Fitting a helical minibinder to a Porphyromonas polyketide cyclase/dehydrase

A broad, oily surface poses a problem of shape: nonpolar side chains exclude water well only when they fit their partners, and any polar group buried among them needs a hydrogen bond. The site on this polyketide cyclase/dehydrase from Porphyromonas was such a surface, rich in leucine, valine and methionine, and the binder was an 86-residue miniprotein with two helices. All structures and binding outcomes here came from computation, not experiment.

Target sequence: MTIQSQPVASTYSCEAIYCKISDLTNLEEVQQLLEEKQVTVSSLSSDRCEVQAQVMKFPANLALVVSERIPTEEVRYQIEHDMMPANVSIRLTPQEAGGSTLVISLDAKLNPFVAGMVQPHLEEAVQYIANMLGQMRYDA

Starting binder: NSGFDFQYILFQFIKFYLNLIAIMFFAEKFEAKKKEKEKKDEEEDEEEEEELFEELKELVELIEEFFESLASFYKEFEEAAEKDRQ

A model of the two together, with the target as the first chain:
């Protein structure tokens, strides 16, 4: 299943956006919040985050990996999971006025039984994330 | 305002994907139980059918609850971002 957001505008440059989104160590600041939700960060670096969780009595382990960096243009991520691997892409295009346009793509393998139930929700979720990335500030 | 930086969006995405994995586990368990029941074709079915229906209802509620939680976070983000633009 492949989902792509609508393009979203940001007033920040592609460089500013790229530098922020390509570094997973940002998660360090919310590690306590994750643990309050029973999500343990077991390994964290700029390009890899391993998490262990207990979600509704089910153990779940995954890794989020920055698989490719195309400076200022695109960051590609892989979600490593035995049953539900995914690829995520955030592409950045400069605008003449000095801002940027971003597009998020998610390619995930879903069980066909569930795919029909979650697809419209998943499309909304990906769009919410795109909208938030477009509205956030990148001047820190 | 600044509390809605990339780390919080990434936090929400991780929670989102973990919940989606849980939904998949529930769905697979439900399908397995349904197939087993269809193969058995035993008499005592009313109570088992009620259990299957309740499990499906729980799965649907889980999906709805999860995506409503994400929508609520997005609404909070939108309010904070609008206030910050003032």
């Amino acid at each position: 299943m492949t989902i792509q957001s609508q393009p979203v505008a940001s007033t920040y440059s592609c460089e500013a956006i790229y530098c922020k989104i390509s570094d997973l160590t940002n998660l360090e600041e919310v590690q306590q919040l994750l643990e309050e939700k029973q999500v343990t960060v077991s390994s964290l670096s700029s390009d890899r985050c391993e998490v262990q969780a207990q979600v509704m009595k089910f153990p779940a382990n995954l890794a989020l990996v920055v698989s490719e960096r195309i400076p200022t243009e695109e960051v590609r991520y892989q979600i490593e999971h035995d049953m539900m691997p995914a690829n995520v892409s955030i592409r950045l295009t400069p605008q003449e006025a000095g801002g940027s346009t971003l597009v998020i793509s998610l390619d995930a393998k879903l069980n066909p039984f569930v795919a029909g139930m979650v697809q419209p929700h998943l499309e909304e979720a990906v769009q919410y994330i795109a909208n938030m990335l477009g509205q956030m500030r990148y001047d820190a | 305002n600044s509390g809605f930086d990339f780390q919080y969006i990434l936090f929400q995405f991780i929670k989102f994907y973990l919940n989606l994995i849980a939904i998949m586990f529930f769905a697979e368990k439900f399908e397995a139980k349904k197939k087993e029941k269809e193969k058995k074709d035993e008499e005592e079915d009313e109570e088992e059918e009620e259990e299957l229906f309740e499990e499906l209802k729980e799965l649907v509620e889980l999906i709805e609850e999860f995506f409503e939680s994400l929508a609520s976070f997005y609404k909070e983000f939108e309010e904070a971002a609008e206030k910050d633009r003032q």

Each round altered the best design so far, initially the starting binder. Mutations always refer to the binder, and the residues they touch belong to the target.

Round 1 tried L20F/F77H. Leu20 had rested on the target's Met84 and Val118, and Phe77 on Met132, Gln135 and Met136. The modelled complex was far looser than the starting one. Phe20 added contacts with Leu110 and Leu122, but His77 found no stable partner, so giving up a nonpolar ring against two methionines may have outweighed that gain.

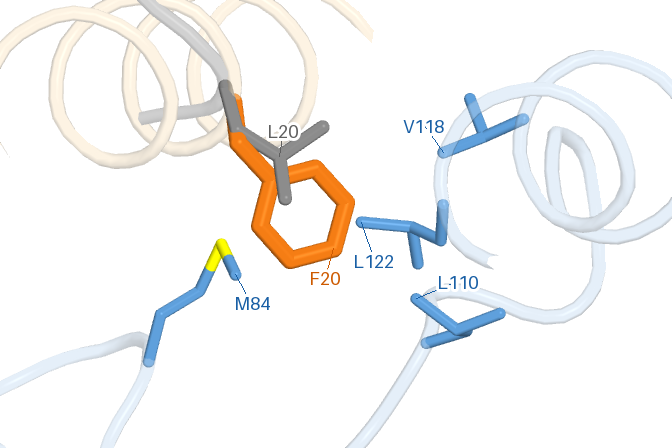
L20F near the target's Met84, Leu110, Val118 and Leu122, with the old side chain gray, the new one orange and target residues blue. The close-ups each come from a single predicted structure, whose polar contacts are dashed; the text counts only contacts that most of the models share.

Round 2 introduced E28D/R85Y. Glu28 had only grazed Met83 and Asn111, and Arg85 had grazed Gln135. Predicted affinity came out behind. Asp28 hydrogen-bonded to Asn111, Tyr85 held no contact, and the binder's Asp84 lost its salt bridge to Arg137. These small shifts gave no clear explanation.

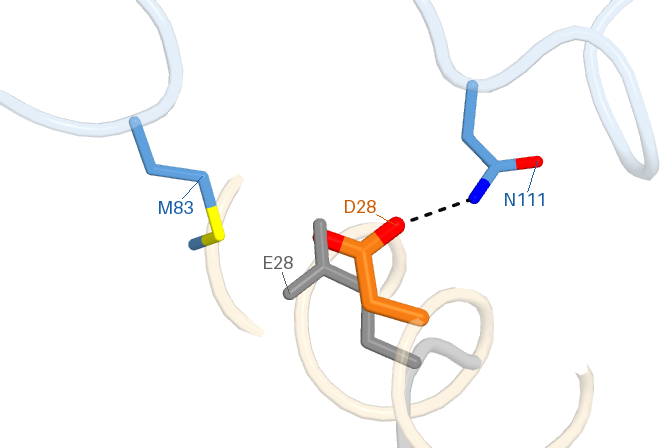
E28D beside the target's Met83 and Asn111.

Round 3 made F6Q/Y17V. Phe6 had lain against Lys20, Ile21, Asn26, Leu133 and Met136. Tyr17 had touched Ile79, Met84 and Ala86 and hydrogen-bonded to the Met84 backbone. In silico, the pair sharply lowered affinity. The variant could not be placed reliably on the target, suggesting that one or both rings anchored the first helix.

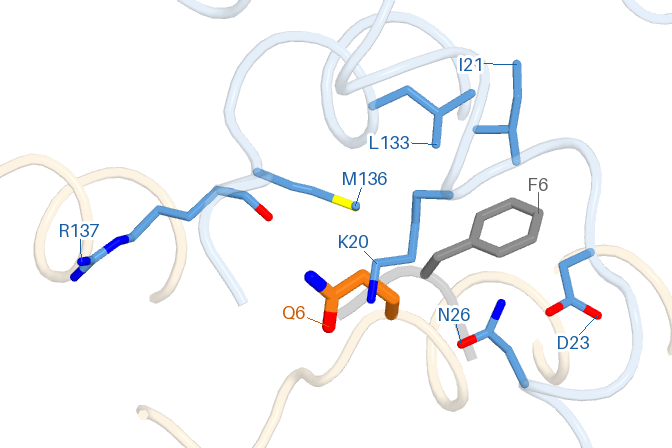
F6Q, overlaid on the earlier design's pose, near the target's Lys20, Ile21, Leu133 and Met136.

Round 4 combined Q7E/I21V/E78D. Gln7 had touched Asn26, Glu29 and Val30, with a hydrogen bond to Glu29. Ile21 had met His81 and Met84, and Glu78 had hydrogen-bonded to Gln135. Much predicted affinity was lost. Glu7 formed a salt bridge with Lys20 but sat near the like-charged Glu29, and Val21 kept both partners. Asp78, one carbon shorter than glutamate, lost the bond to Gln135, one plausible cost among several.

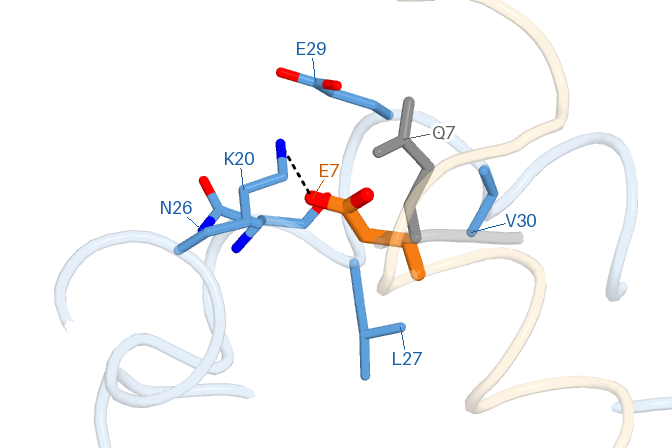
Q7E among the target's Lys20, Asn26, Glu29 and Val30.

Round 5 tested E31D/L70F. Glu31 had hydrogen-bonded to Asn111 and touched Phe113, while Leu70 lay on Ala125 and Tyr128. Computed binding surpassed that of the starting binder, and both mutations were carried forward. Asp31 kept only the Phe113 contact, whereas Phe70 reached Ile129 as well as the old partners. The ring probably filled the space along that target helix better, though neither mutation was tested alone.

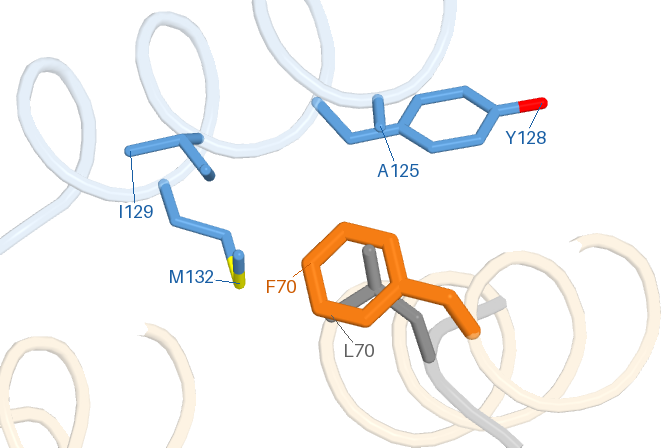
L70F against the target's Ala125, Tyr128, Ile129 and Met132.

Round 6 brought I21E/E28I/F30Y. Ile21 had sat on His81 and Met84, Glu28 had skimmed Met83 and Asn111, and Phe30 had met Phe113. The complex was likely looser than with the best design so far. Glu21 hydrogen-bonded to His81 and touched Ala60 but left Met84, while Ile28 remained peripheral and Tyr30 kept Phe113. The new bond may not have repaid the cost of stripping water from a carboxylate.

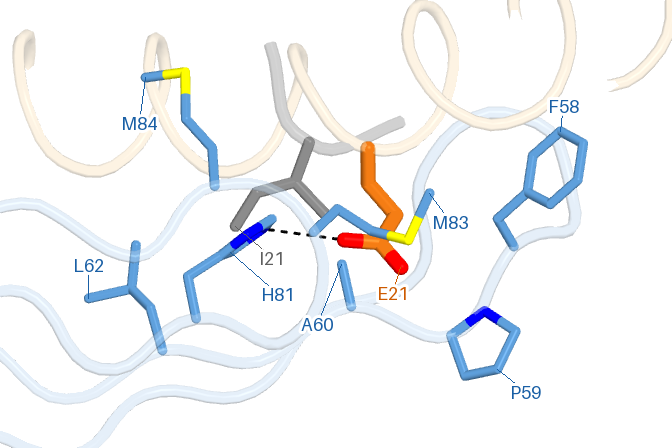
I21E near the target's Ala60, His81 and Met84.

Round 7 tried Q7G/L59V/F70N. Gln7 had contacted Asn26, Glu29 and Val30, Leu59 had brushed Phe113 and Val114, and Phe70 had covered Ala125, Tyr128 and Ile129. Predicted affinity came out far behind. Gly7 made only glancing contact, and Val59 and Asn70 made none that held. Losing the ring probably uncovered nonpolar surface, and glycine may also have loosened the helix.

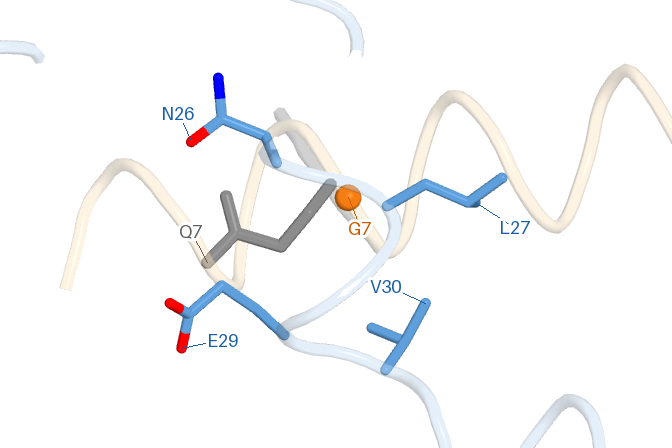
Q7G beside the target's Asn26, Leu27, Glu29 and Val30.

Round 8 made F13P/A27L. Phe13 had touched Ile79 and Ile129, and Ala27 had touched Asn111 and Val114. In silico, affinity fell steeply. Pro13 kept only Ile129, Leu27 kept only Val114, and the binder's Phe6 lost Ile21 and Leu133. Proline cannot donate a backbone hydrogen bond, so it may have distorted the first helix.

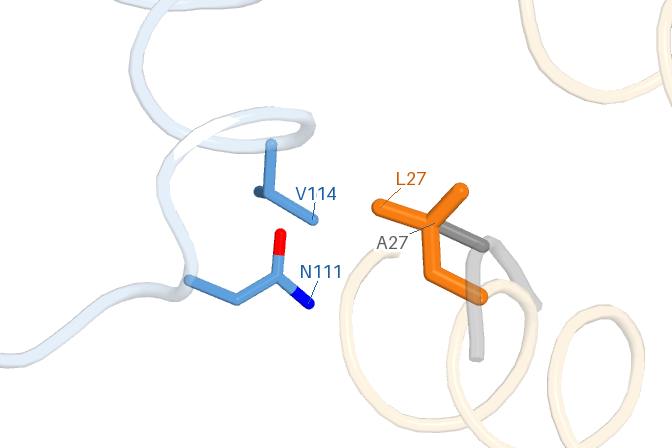
A27L beside the target's Asn111 and Val114.

Round 9 combined L10F/D31P/E78L. Leu10 had rested on the target's Leu27, Asp31 had touched Phe113, and Glu78 had bonded to Gln135. A large share of predicted affinity was lost. Phe10 additionally reached Leu24 and Leu64, but Pro31 let go of Phe113, and Leu78 could not hydrogen-bond. Those losses, or strain from a helical proline, may have masked any benefit from the ring.

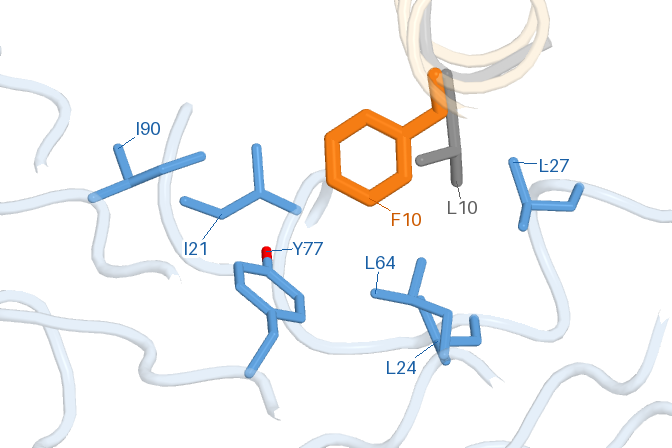
L10F among the target's Leu24, Leu27 and Leu64.

Round 10 tested G3H/Q7D/F25R. Gly3 had no stable partner, Gln7 had its hydrogen bond to Glu29, and Phe25 lay on Phe58 and Met83. Modelled binding surpassed that of the best design so far, and all three mutations were kept. His3 grazed Met136, Arg25 retained both partners, and Asp7 stayed in place despite facing Glu29's like charge. The binder's Phe4 now touched Met136 and formed a backbone-to-backbone hydrogen bond with Arg137. This extra hold near the N-terminus may explain the gain, though no single mutation could be credited.

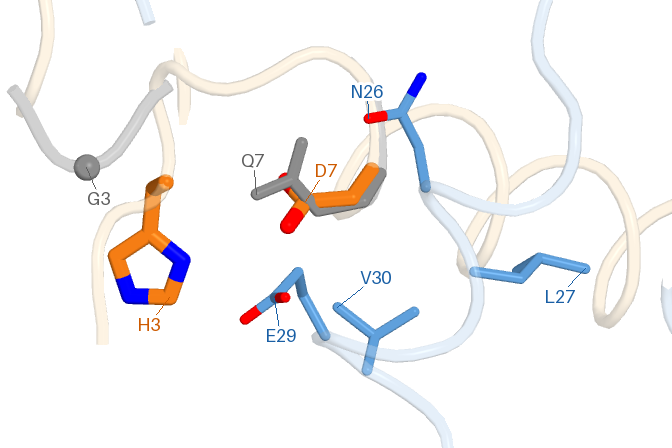
Q7D and G3H, shown with the target's Asn26, Leu27, Glu29 and Val30.

Round 11 introduced M24Q/A81R/D84A. Met24 had nestled among Met83, Met84, Asn111 and Val114, Ala81 had skimmed Gln135, and Asp84 by now had no lasting contact. The predicted complex was looser. Gln24 traded Met83 for Leu110 and bonded to the Asn111 backbone, Arg81 bonded to Gln135, and Ala84 stayed free. Despite two new hydrogen bonds, an amide probably suited this largely nonpolar niche less well than methionine.

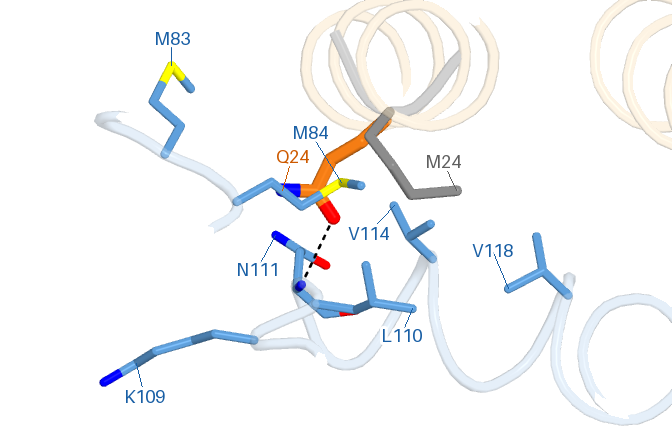
M24Q among the target's Met83, Met84, Leu110, Asn111 and Val114.

Round 12 made K83V/D84A, replacing two binder residues that had no steady partners. Computed affinity came out about even, and the pair was not retained. Neither new side chain engaged the target, which suggested that D84A had contributed little to the previous round's loss.

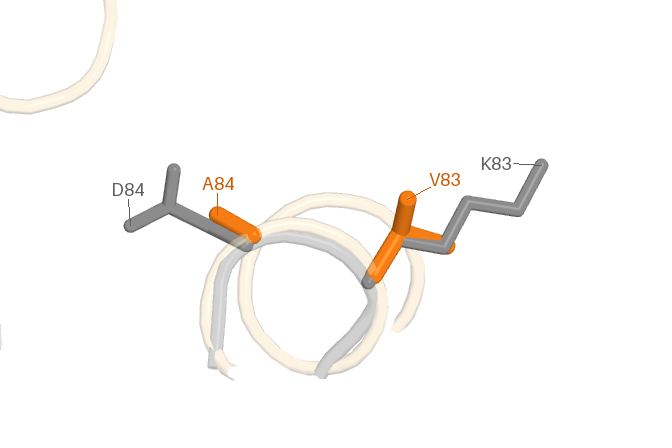
D84A and K83V, with no target residue close enough to draw.

Round 13 tried I21V/E28I/D31G. Ile21 had touched His81 and Met84, Glu28 had lightly met Met83 and Asn111, and Asp31 had touched Phe113. In silico, affinity dropped greatly. Val21 added Met83 and Ile28 settled onto Met83 and Asn111, but Gly31 lost Phe113. The binder's distant Phe4 also lost Met136 and its bond to Arg137, hinting that the helix sat differently as a whole.

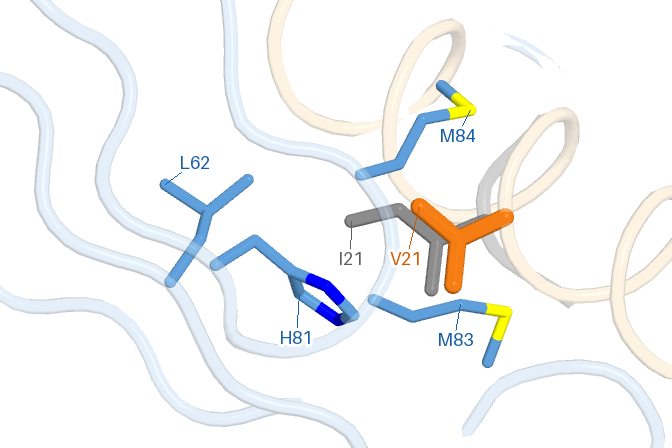
I21V near the target's His81, Met83 and Met84.

Round 14 paired M24Q/F30A. Met24 had occupied its niche by Met84 and Val114, and Phe30 had leaned on Phe113. Predicted affinity was heavily reduced. Gln24 again bonded to the Asn111 backbone, Ala30 could not reach Phe113, and the binder's Phe4 lost its hold. Removing an aromatic contact probably compounded the polar substitution.

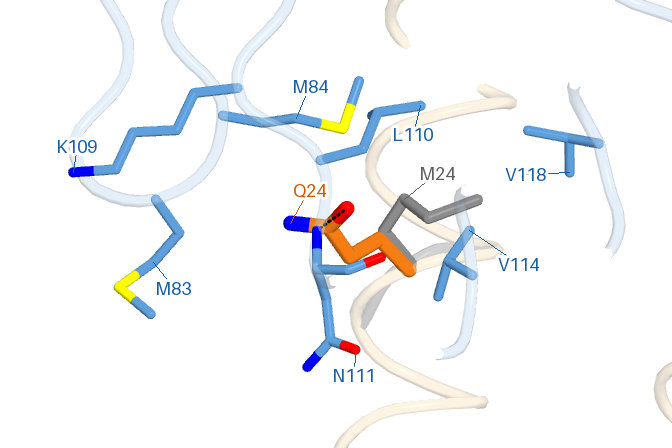
M24Q beside the target's Met84, Leu110, Asn111 and Val114.

Round 15 combined L10V/M24Q/E78D. Leu10 had met Leu27, Met24 had filled the same niche, and Glu78 had bonded to Gln135. Modelled binding trailed far behind the best design so far. Val10 kept Leu27, Gln24 repeated its backbone bond, and Asp78 only brushed Gln135. The recurrence of M24Q and E78D in weaker variants implicated both without isolating either.

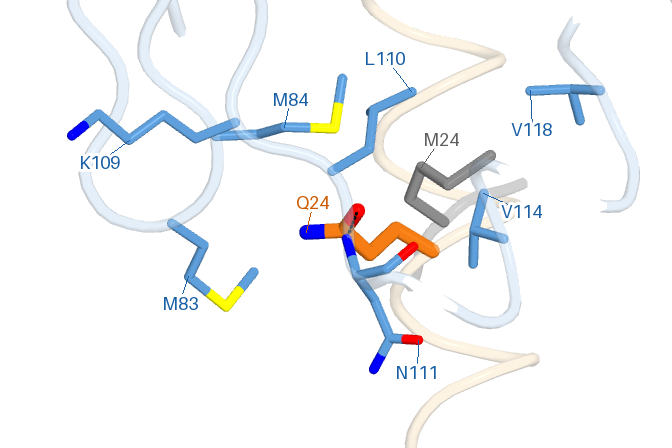
M24Q near the target's Met83, Met84, Asn111 and Val114.

Round 16 tested F4I/Y17Q/F30A. Phe4 had held Met136 and Arg137, Tyr17 had engaged Ile79, Met84 and Ala86, and Phe30 had met Phe113. The complex was likely looser. Ile4 and Ala30 only grazed Met136 and Phe113, respectively, Gln17 kept just Ile79, and the bonds to the Arg137 and Met84 backbones vanished. Smaller side chains apparently could not replace the rings, though the contacts did not explain why the loss was milder than in round 14.

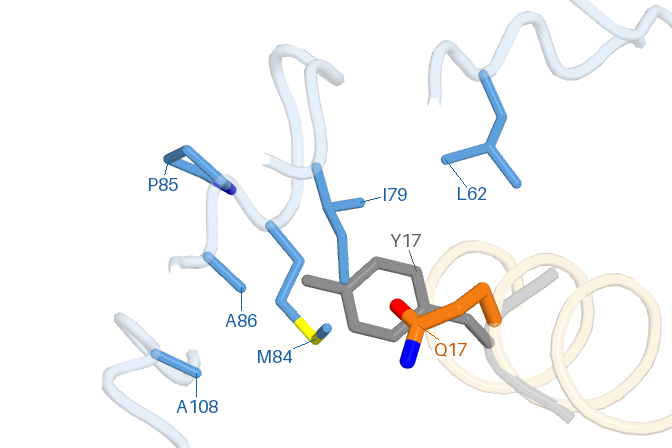
Y17Q near the target's Ile79, Met84 and Ala86.

Round 17 made K15R/E28I. Lys15 had skimmed Lys37, and Glu28 had skimmed Met83 and Asn111. Predicted affinity came out behind. Both replacements pressed more closely on those same partners, so the direct contacts did not explain the result. Arginine's charge beside Lys37 or the loss of glutamate's charge may have mattered.

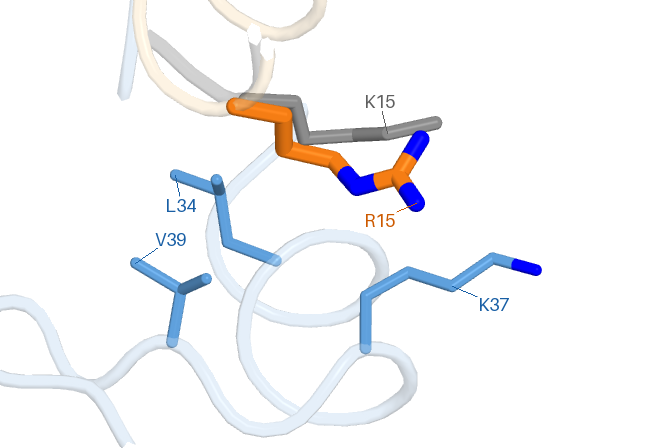
K15R near the target's Leu34, Lys37 and Val39.

Round 18 introduced I21Q/F67T/E78G. Ile21 had touched His81 and Met84, Phe67 had spanned Val118, His121, Leu122 and Ala125, and Glu78 had bonded to Gln135. In silico, affinity fell sharply. Gln21 bonded to His81 and the Asn61 backbone but left Met84, Thr67 had only a hydrogen bond to His121, and Gly78 lost its bond. Scattered polar links probably could not replace broad nonpolar contact.

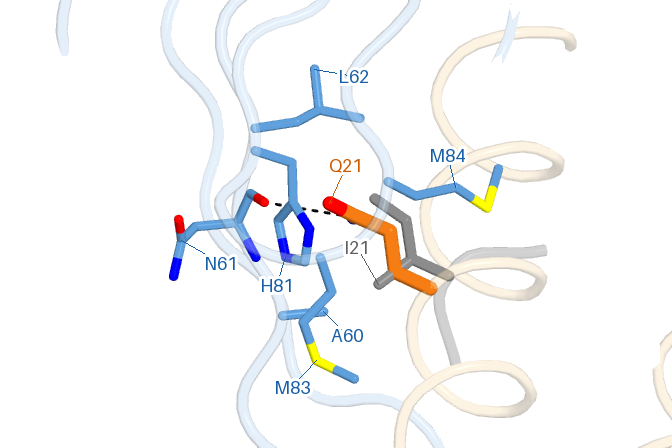
I21Q near the target's Asn61, Leu62, His81 and Met84.

The best design overall was that of round 10, carrying G3H/Q7D/F25R/E31D/L70F. It had a confidently modelled interface and was predicted to bind far better than the starting binder.

Final binder: NSHFDFDYILFQFIKFYLNLIAIMRFAEKFDAKKKEKEKKDEEEDEEEEEELFEELKELVELIEEFFESFASFYKEFEEAAEKDRQ

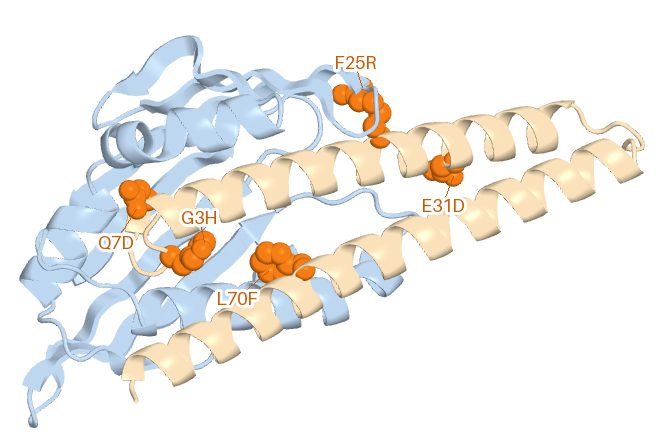
The final complex, with the target pale blue, the binder pale orange and side chains that differ from the start as orange spheres.

Since mutations always came in groups, the preferences at single positions remained inferences. On the binder's first helix, the predictions favored aromatic rings at Phe6, Phe13, Tyr17 and Phe30, with Tyr17 also bonding to the target's Met84 backbone, and nonpolar Ile21 and Met24 around that same methionine. Just before this helix, they favored Phe4 lying against the target's Met136 and Arg137. On the second helix, they favored Phe67, Phe70 and Phe77 along the target's stretch from Val118 to Met136, with Glu78 long enough to reach Gln135.

Charged residues were accommodated at binder positions 7, 25 and 31, and positions 83 and 84 appeared indifferent, but every variant that replaced Glu28 fared worse. The predictions argued against proline or glycine within the helices, against shrinking the aromatic anchors, and against trading close nonpolar contact for an extra hydrogen bond.